# Fitting a helical minibinder to a BON domain-containing protein

How does a pair of helices grip a surface made of charged loops, small polar strand residues and a proline-rich tail? Polar groups need partners to replace the water they lose, while nonpolar groups need a close fit. This is the problem posed by our target, a BON domain-containing protein from Burkholderiaceae.

Target sequence: MFNAFSNDDDVLNIQGDALTVSNGTTRVTLSGTLALTKDQRGLKAALALKQALDSIVSALQAQADLPQRIKDEPDAKPGSVDNPFN

The starting binder, 92 residues long: SEKIEKGIAEFLGTMLFYANEDKKFSNKLSIVKKAYREAIEKKEAGEKVSEKEIKALAKEIRSLDGALVYIQDQVMDLEESFIKFLKKELSQ

Computed backbone of the complex, before any changes:
Amino acid sequence: MFNAFSNDDDVLNIQGDALTVSNGTTRVTLSGTLALTKDQRGLKAALALKQALDSIVSALQAQADLPQRIKDEPDAKPGSVDNPFN
Amino acid sequence: SEKIEKGIAEFLGTMLFYANEDKKFSNKLSIVKKAYREAIEKKEAGEKVSEKEIKALAKEIRSLDGALVYIQDQVMDLEESFIKFLKKELSQ
């Protein structure tokens, strides 16, 4: 099962690669497009997503000193331009 | 006014820059996600796979995810600043 924020190595695939849940010790990323059709295939995907979300919520709620916001710098920084309105 | 017209042009140019960055990183992410899924499918089918390669692919996915979040944050900051600019200029 997906164990949120426990490592940087786990990627959960939901419905192939329609939605990926990428684990990280400081960031969990959900990425993709998941359609949940009203059938058994949709139920299976919804249950997998629910387990992942329940793990995320439990981990965040268990954090004793949860900050309002963290700085999260990417390893592979994209190009950037100065904001012209600052 | 000229100030508003210049502001719109700067906003659109910066948005286009980030759209191109987003496309670049999204394309890379799609390729790496497919490679990761295929490696996992082979492993689950009992085929011999490199665990080191699977971990490297997962690390690359995490890195590309972070880059895309950064781009989204820059766009959000830009949009907020542009709205404030317009409100100020249109309240004259």

Every structure and outcome here is a computer prediction, with nothing measured. Each mutant is compared with the parent sequence, meaning the best design so far. Residues belong to the binder unless marked as the target's.

## 1. E10Q

Q: What does E10Q do to binding?

A: It leaves predicted binding about the same. In the first helix, glutamate and glutamine both rest against target P84, suggesting that this contact needs no charge. The parent sequence stays.

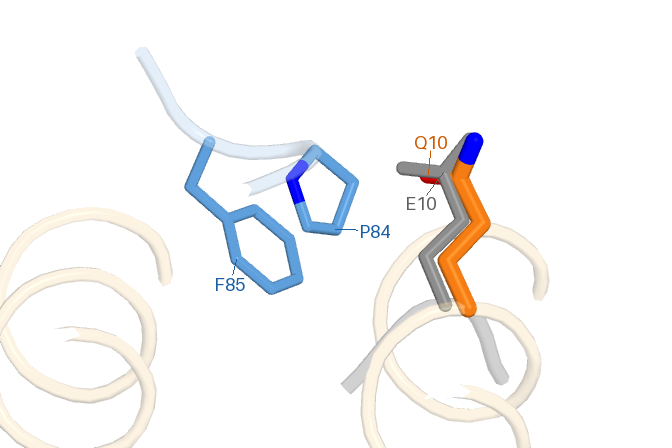
E10Q near target P84 and F85, with the old side chain gray, the new one orange and target residues blue. In every panel, a dashed line is a polar contact in that particular model; a bond that most other predictions lack is treated as absent in the text.

## 2. K33E

Q: How does K33E look for binding?

A: Poor; predicted binding deteriorates. K33, in the first helix, hydrogen-bonds to T20 and S31 on the target's strands. Glutamate is shorter and cannot donate those bonds, a plausible cause, although the mutant has no reliable bound structure to inspect.

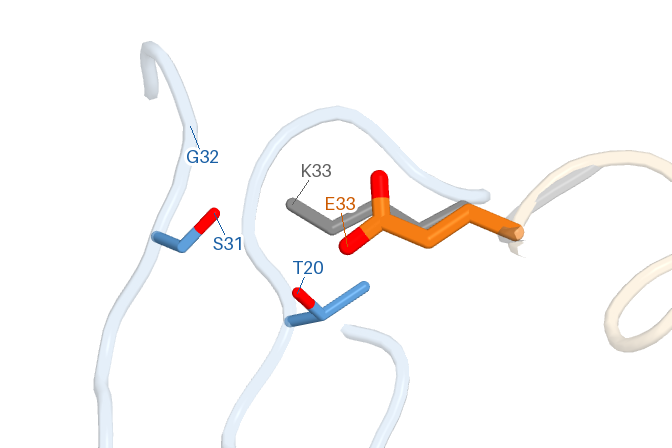
K33E laid onto the parent's pose, beside target T20, S31 and G32.

## 3. L29M/K34R

Q: True or false: L29M/K34R changes binding very little.

A: True, as modelled. Both positions lie at the fringe of the first helix's contact surface. M29 gives up leucine's glancing touch on target S31, and R34 only grazes target D17, as lysine does. Neither swap is kept.

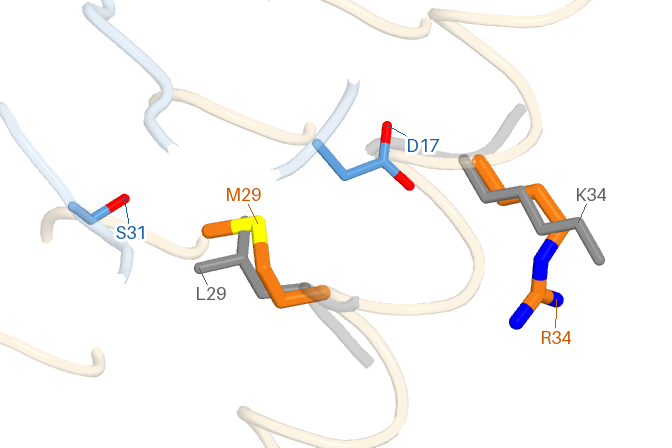
L29M/K34R with target D17 and S31.

## 4. E10V

Q: Does E10V leave binding intact?

A: Yes, predicted binding is essentially untouched. Valine still meets target P84, so a nonpolar side chain seems to serve equally well. A new hydrogen bond from the D77 backbone to target N83 brings no evident benefit, and E10 stays.

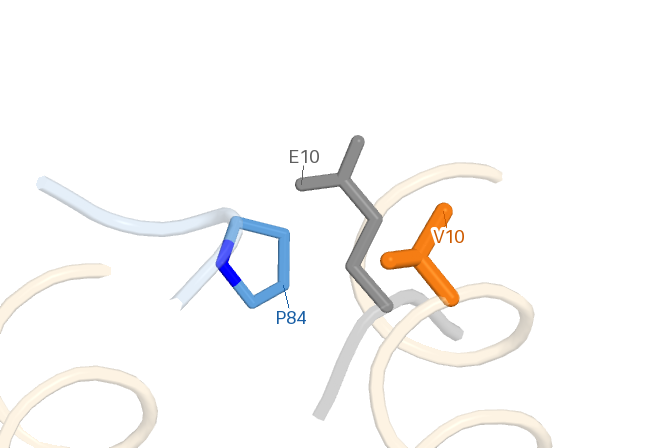
E10V beside target P84.

## 5. E10I/G66K

Q: Would E10I/G66K be a gain or a loss?

A: A predicted loss, with no dependable placement on the target. G66, in the second helix, skims target R27 and P74, so lysine there might be repelled by the arginine. Position 10 has been tolerant so far, but this mutant cannot separate the swaps.

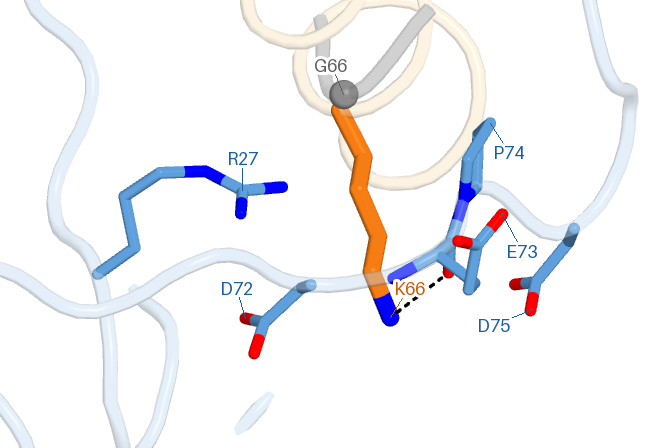
G66K with target R27 and the loop from D72 to D75.

## 6. K33S

Q: What effect does K33S have on binding?

A: It impairs predicted binding, and the pose is uncertain. Serine can hydrogen-bond but is probably too short to reach target T20 and S31. Together with K33E, this suggests that lysine's long reach and amino group suit the spot.

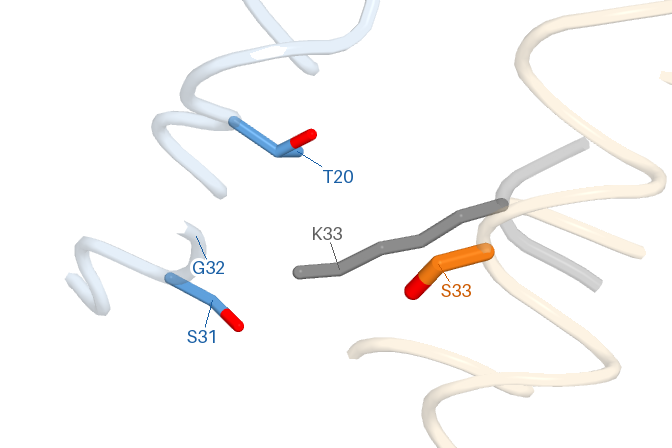
K33S with target T20, S31 and G32.

## 7. K59R

Q: How does K59R look for binding?

A: Promising: predicted binding improves. K59, in the second helix, has no lasting partner, whereas arginine lies against target D9 and forms a salt bridge with it. Its broad guanidinium group probably reaches this acidic loop more easily. Although D65 loses its hydrogen bond to target S22, K59R joins the parent sequence.

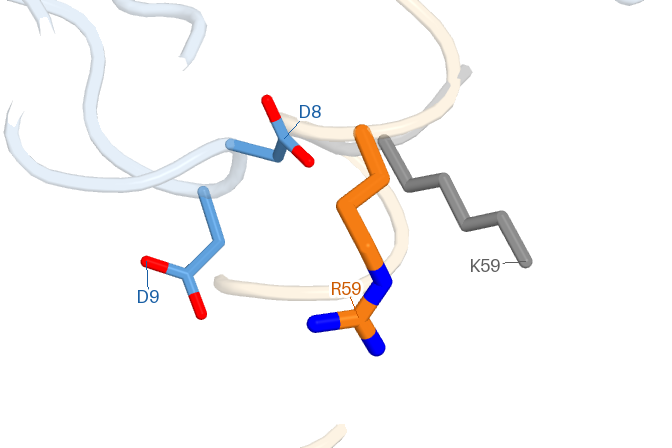
K59R beside target D8 and D9.

## 8. G7W/G66D

Q: True or false: compared with the parent sequence, G7W/G66D changes binding very little.

A: False; computed binding deteriorates. Both glycines scarcely reach the target. Now W7, in the first helix, covers target P84 and F85, while D66 touches target P74 and forms a salt bridge with target R27. However, the R62 backbone loses its hydrogen bond to target R27, and Y70 leaves target K77. The contacts do not reveal which swap is costly.

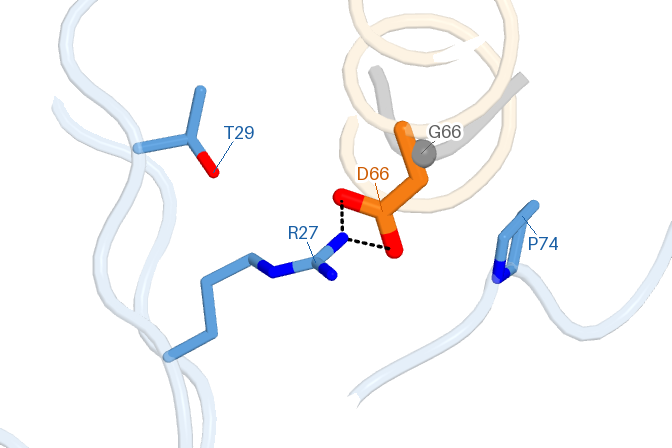
G66D with target R27, T29 and P74.

## 9. G7K/E10D

Q: Does G7K/E10D leave binding intact?

A: Yes, it is expected to be much the same. K7 adds a hydrogen bond to the backbone of target P84 and leans on target F85, while D10 keeps the proline contact. Extra contacts need not bring a benefit, and neither swap is retained.

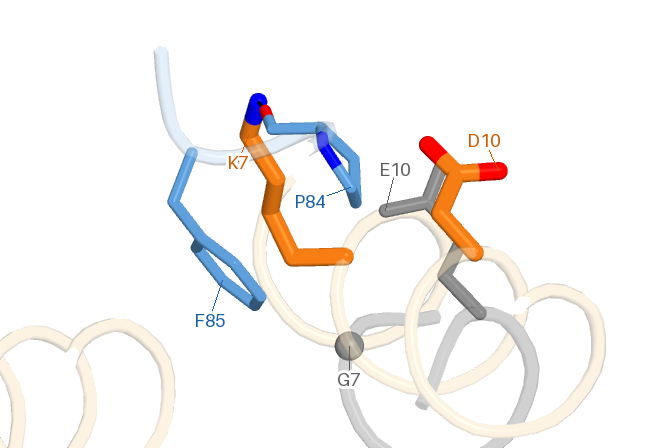
G7K/E10D beside target P84 and F85.

## 10. G66F

Q: Would G66F be a gain or a loss?

A: A predicted gain. Where glycine offers almost no surface, the ring lies against target R27, D72, E73 and P74. Flat aromatic faces suit both proline and arginine, which may explain the result. D65 also gains hydrogen bonds to target S22 and S31, while R62 loses both its backbone bond to target R27 and its closeness to that like charge. G66F is carried forward.

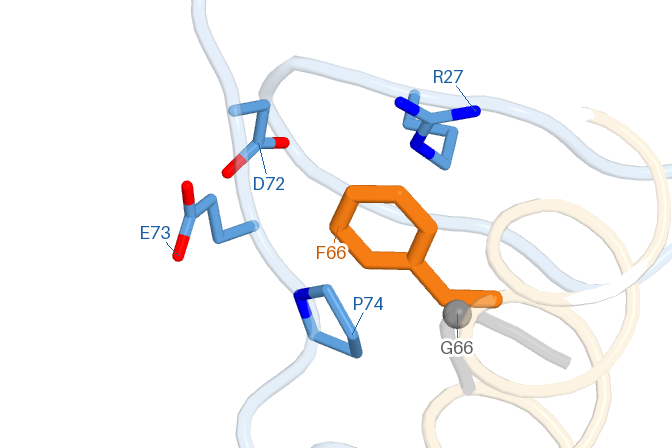
G66F with target R27, D72, E73 and P74.

## 11. Y36I

Q: What does Y36I do to binding?

A: It severely impairs predicted binding. Y36, in the first helix, rests on target V11 and hydrogen-bonds to its backbone. Isoleucine keeps only the nonpolar contact. A58 also parts from target D10, and I61 from target V11, so tyrosine may seat this whole region.

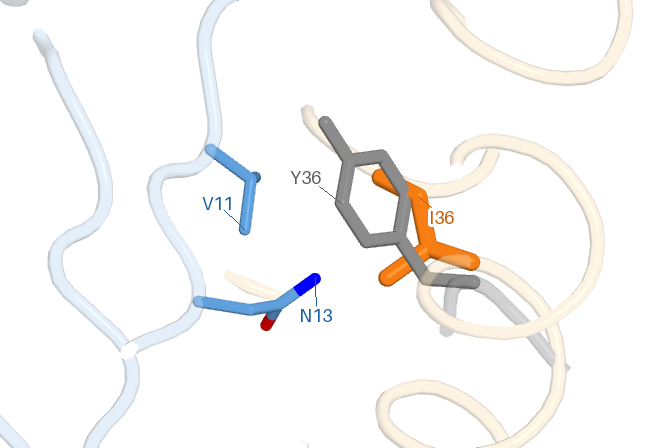
Y36I near target V11 and N13.

## 12. D65L/Y70W

Q: How does D65L/Y70W look for binding?

A: Promising: modelled binding improves. In the second helix, L65 trades hydrogen bonds to target S22 and S31 for a fit against target T29 and S31. W70 meets target P74, K77, P78 and S80, as tyrosine does. K33 lets go of target S31 but keeps its bond to target T20. Leucine may be cheaper to bury than aspartate, and tryptophan may cover the loop better, but neither is tested alone. Both enter the parent sequence.

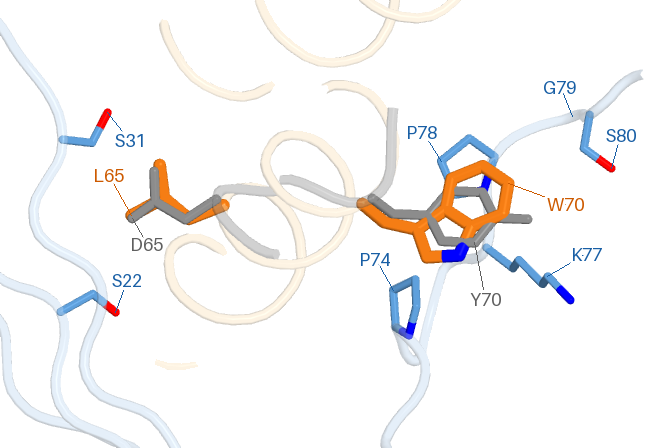
D65L/Y70W with target S22, S31, P74, K77, P78 and S80.

## 13. E10K/A58N

Q: True or false: E10K/A58N changes binding very little.

A: False; predicted binding falls sharply. K10 still touches target P84. In the second helix, A58 nestles against target D9 and D10, whereas N58 bonds to the backbone of target D9 and meets target V11. R59 stops lying against target D9. The contacts cast suspicion on position 58, without isolating it.

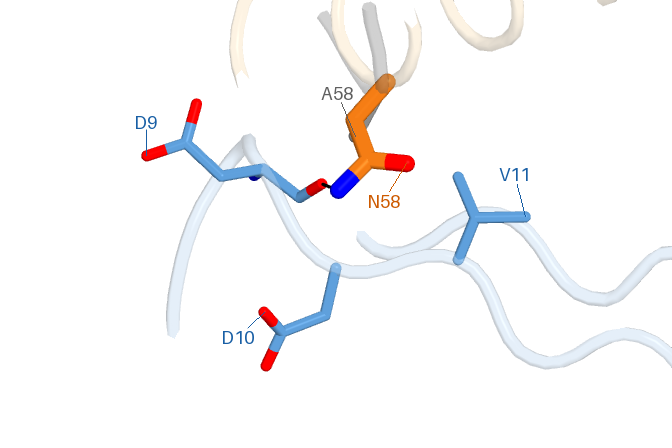
A58N in the double mutant, with target D9, D10 and V11.

## 14. A58N

Q: Does A58N alone leave binding intact?

A: No, it greatly impairs predicted binding, so this swap is sufficient for a large loss. N58 again bonds to the backbone of target D9, but R59 loses its close fit to that residue, as does R37 to target D17. The larger side chain probably crowds a tight junction.

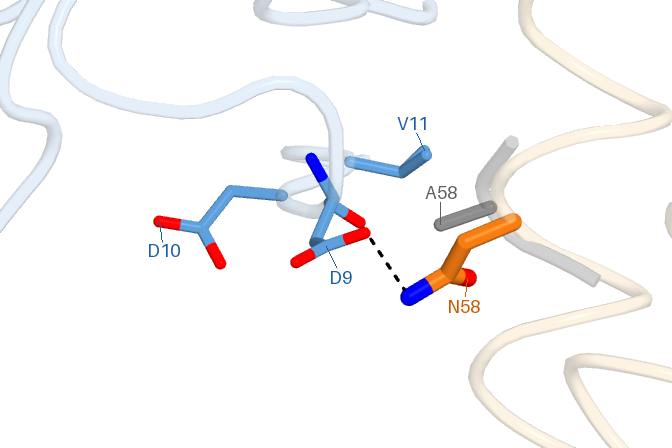
A58N alone, with target D9, D10 and V11.

## 15. K55H/F66I

Q: Would K55H/F66I be a gain or a loss?

A: A large predicted loss. H55, in the second helix, preserves lysine's contact with target D9. I66 touches target R27 and P74 but misses target D72 and E73, and W70 slips off target K77. Losing the broad ring is the likelier cause, though histidine may contribute.

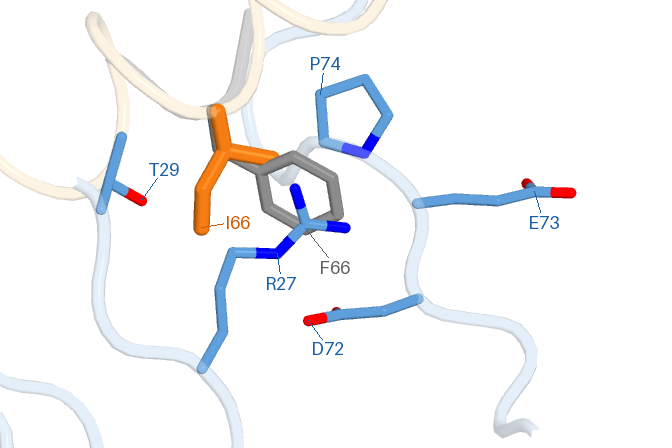
F66I with target R27, T29, D72, E73 and P74.

## 16. I61R/F85N

Q: What does I61R/F85N do to binding?

A: It badly impairs computed binding, leaving no trustworthy pose. In the parent's second helix, I61 contacts target V11, and the binder's F85 meets the target's own F85. Both swaps put polar groups at hydrophobic contacts, so either or both could be responsible.

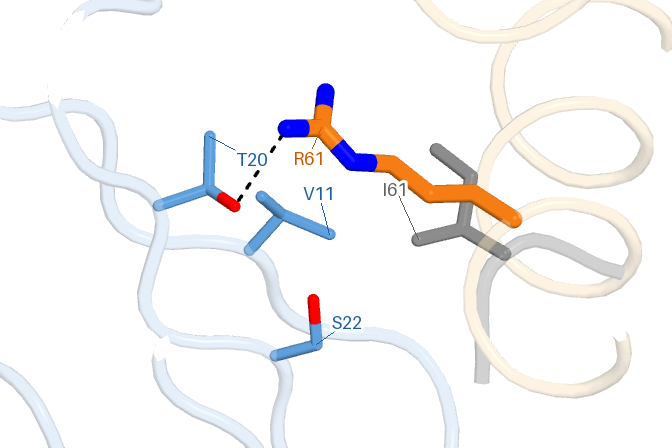
I61R with target V11, T20 and S22.

## 17. F25M

Q: How does F25M look for binding?

A: Poor; binding is predicted to weaken. F25, in the first helix, spans target A76 and P78, while methionine reaches only the proline. A flexible chain seems to cover this loop less well than a rigid ring.

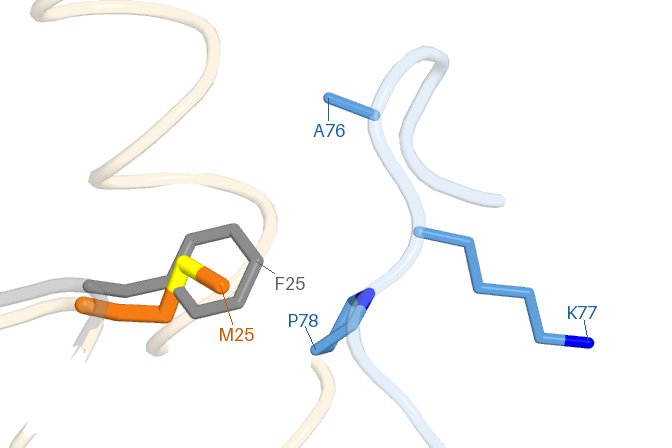
F25M beside target A76, K77 and P78.

## 18. A39L

Q: True or false: A39L changes binding very little.

A: True, according to the prediction. Neither alanine nor leucine at this first-helix position makes lasting contact with the target, so the added bulk presumably has nothing to grip. A39 stays.

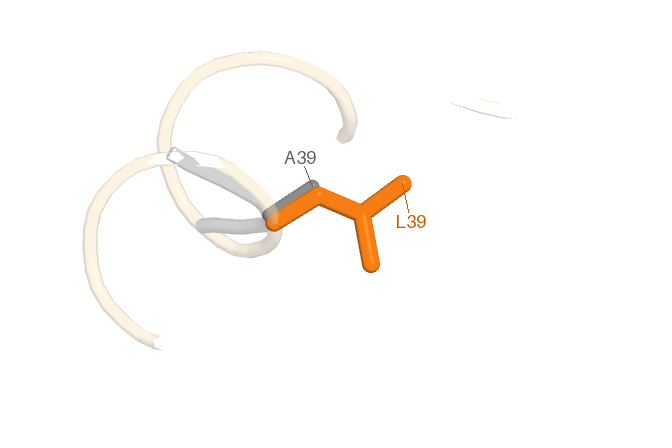
A39L, with no target residue close enough to be drawn.

## 19. L12E

Q: Does L12E leave binding intact?

A: Yes, predicted binding hardly moves. Position 12, in the first helix, stays out of the interface with either side chain, which probably explains why a new charge matters so little. The swap is not kept.

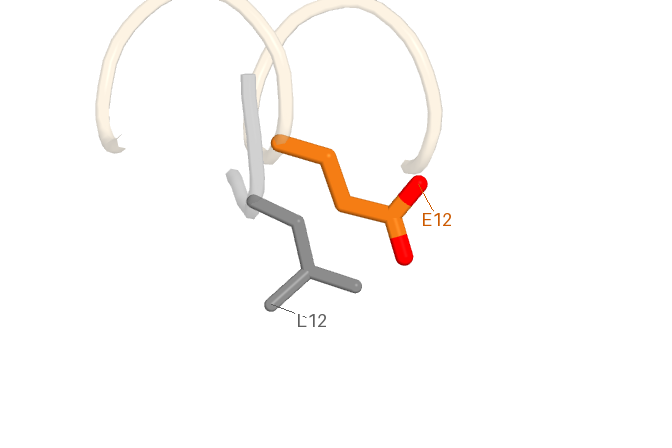
L12E, with no target residue near enough to appear.

## What this target asks of a binder

The best design carries K59R/D65L/G66F/Y70W and is predicted to bind far better than the starting one.

Its sequence: SEKIEKGIAEFLGTMLFYANEDKKFSNKLSIVKKAYREAIEKKEAGEKVSEKEIKALAREIRSLLFALVWIQDQVMDLEESFIKFLKKELSQ

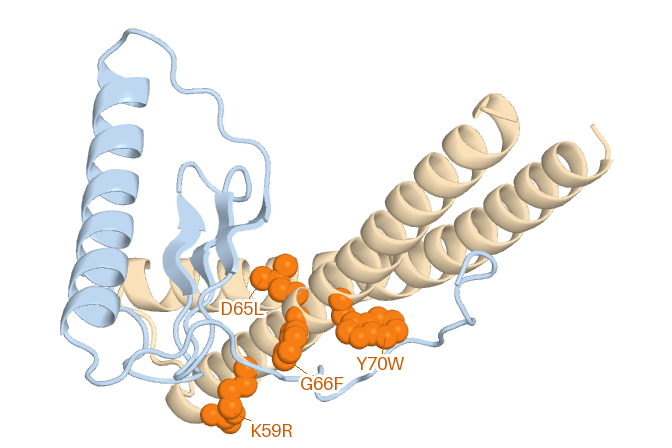
The final complex, with the target pale blue, the binder pale orange and side chains that differ from the start as orange spheres.

The predictions favor aromatic rings along the target's proline-rich tail: F66 against target R27 and D72 to P74, and F25 against target A76 and P78. W70 on the same loop is favored together with L65 on the target's strand. Farther along, F17 and Y18 meet target V81, while F11, L78, F82 and the binder's F85 surround target F85, although none of these is tested alone.

At the target's acidic loop and the neighbouring strand, the predictions favor arginine at 59 for target D9, a small alanine at 58, and tyrosine at 36 to both cover and hydrogen-bond to target V11. Lysine is preferred at 33, where it reaches target T20. I61 adds a nonpolar contact, and R37 and R62 supply further salt bridges.

The swaps to avoid, by these predictions, are those that shorten K33, crowd position 58 or remove the rings at 25 and 36, and probably those that remove the ring at 66 or make hydrophobic contacts polar. Little is expected from varying position 10 or positions outside the interface, and a new hydrogen bond appears to be a poor trade when it disturbs the fit of its neighbours.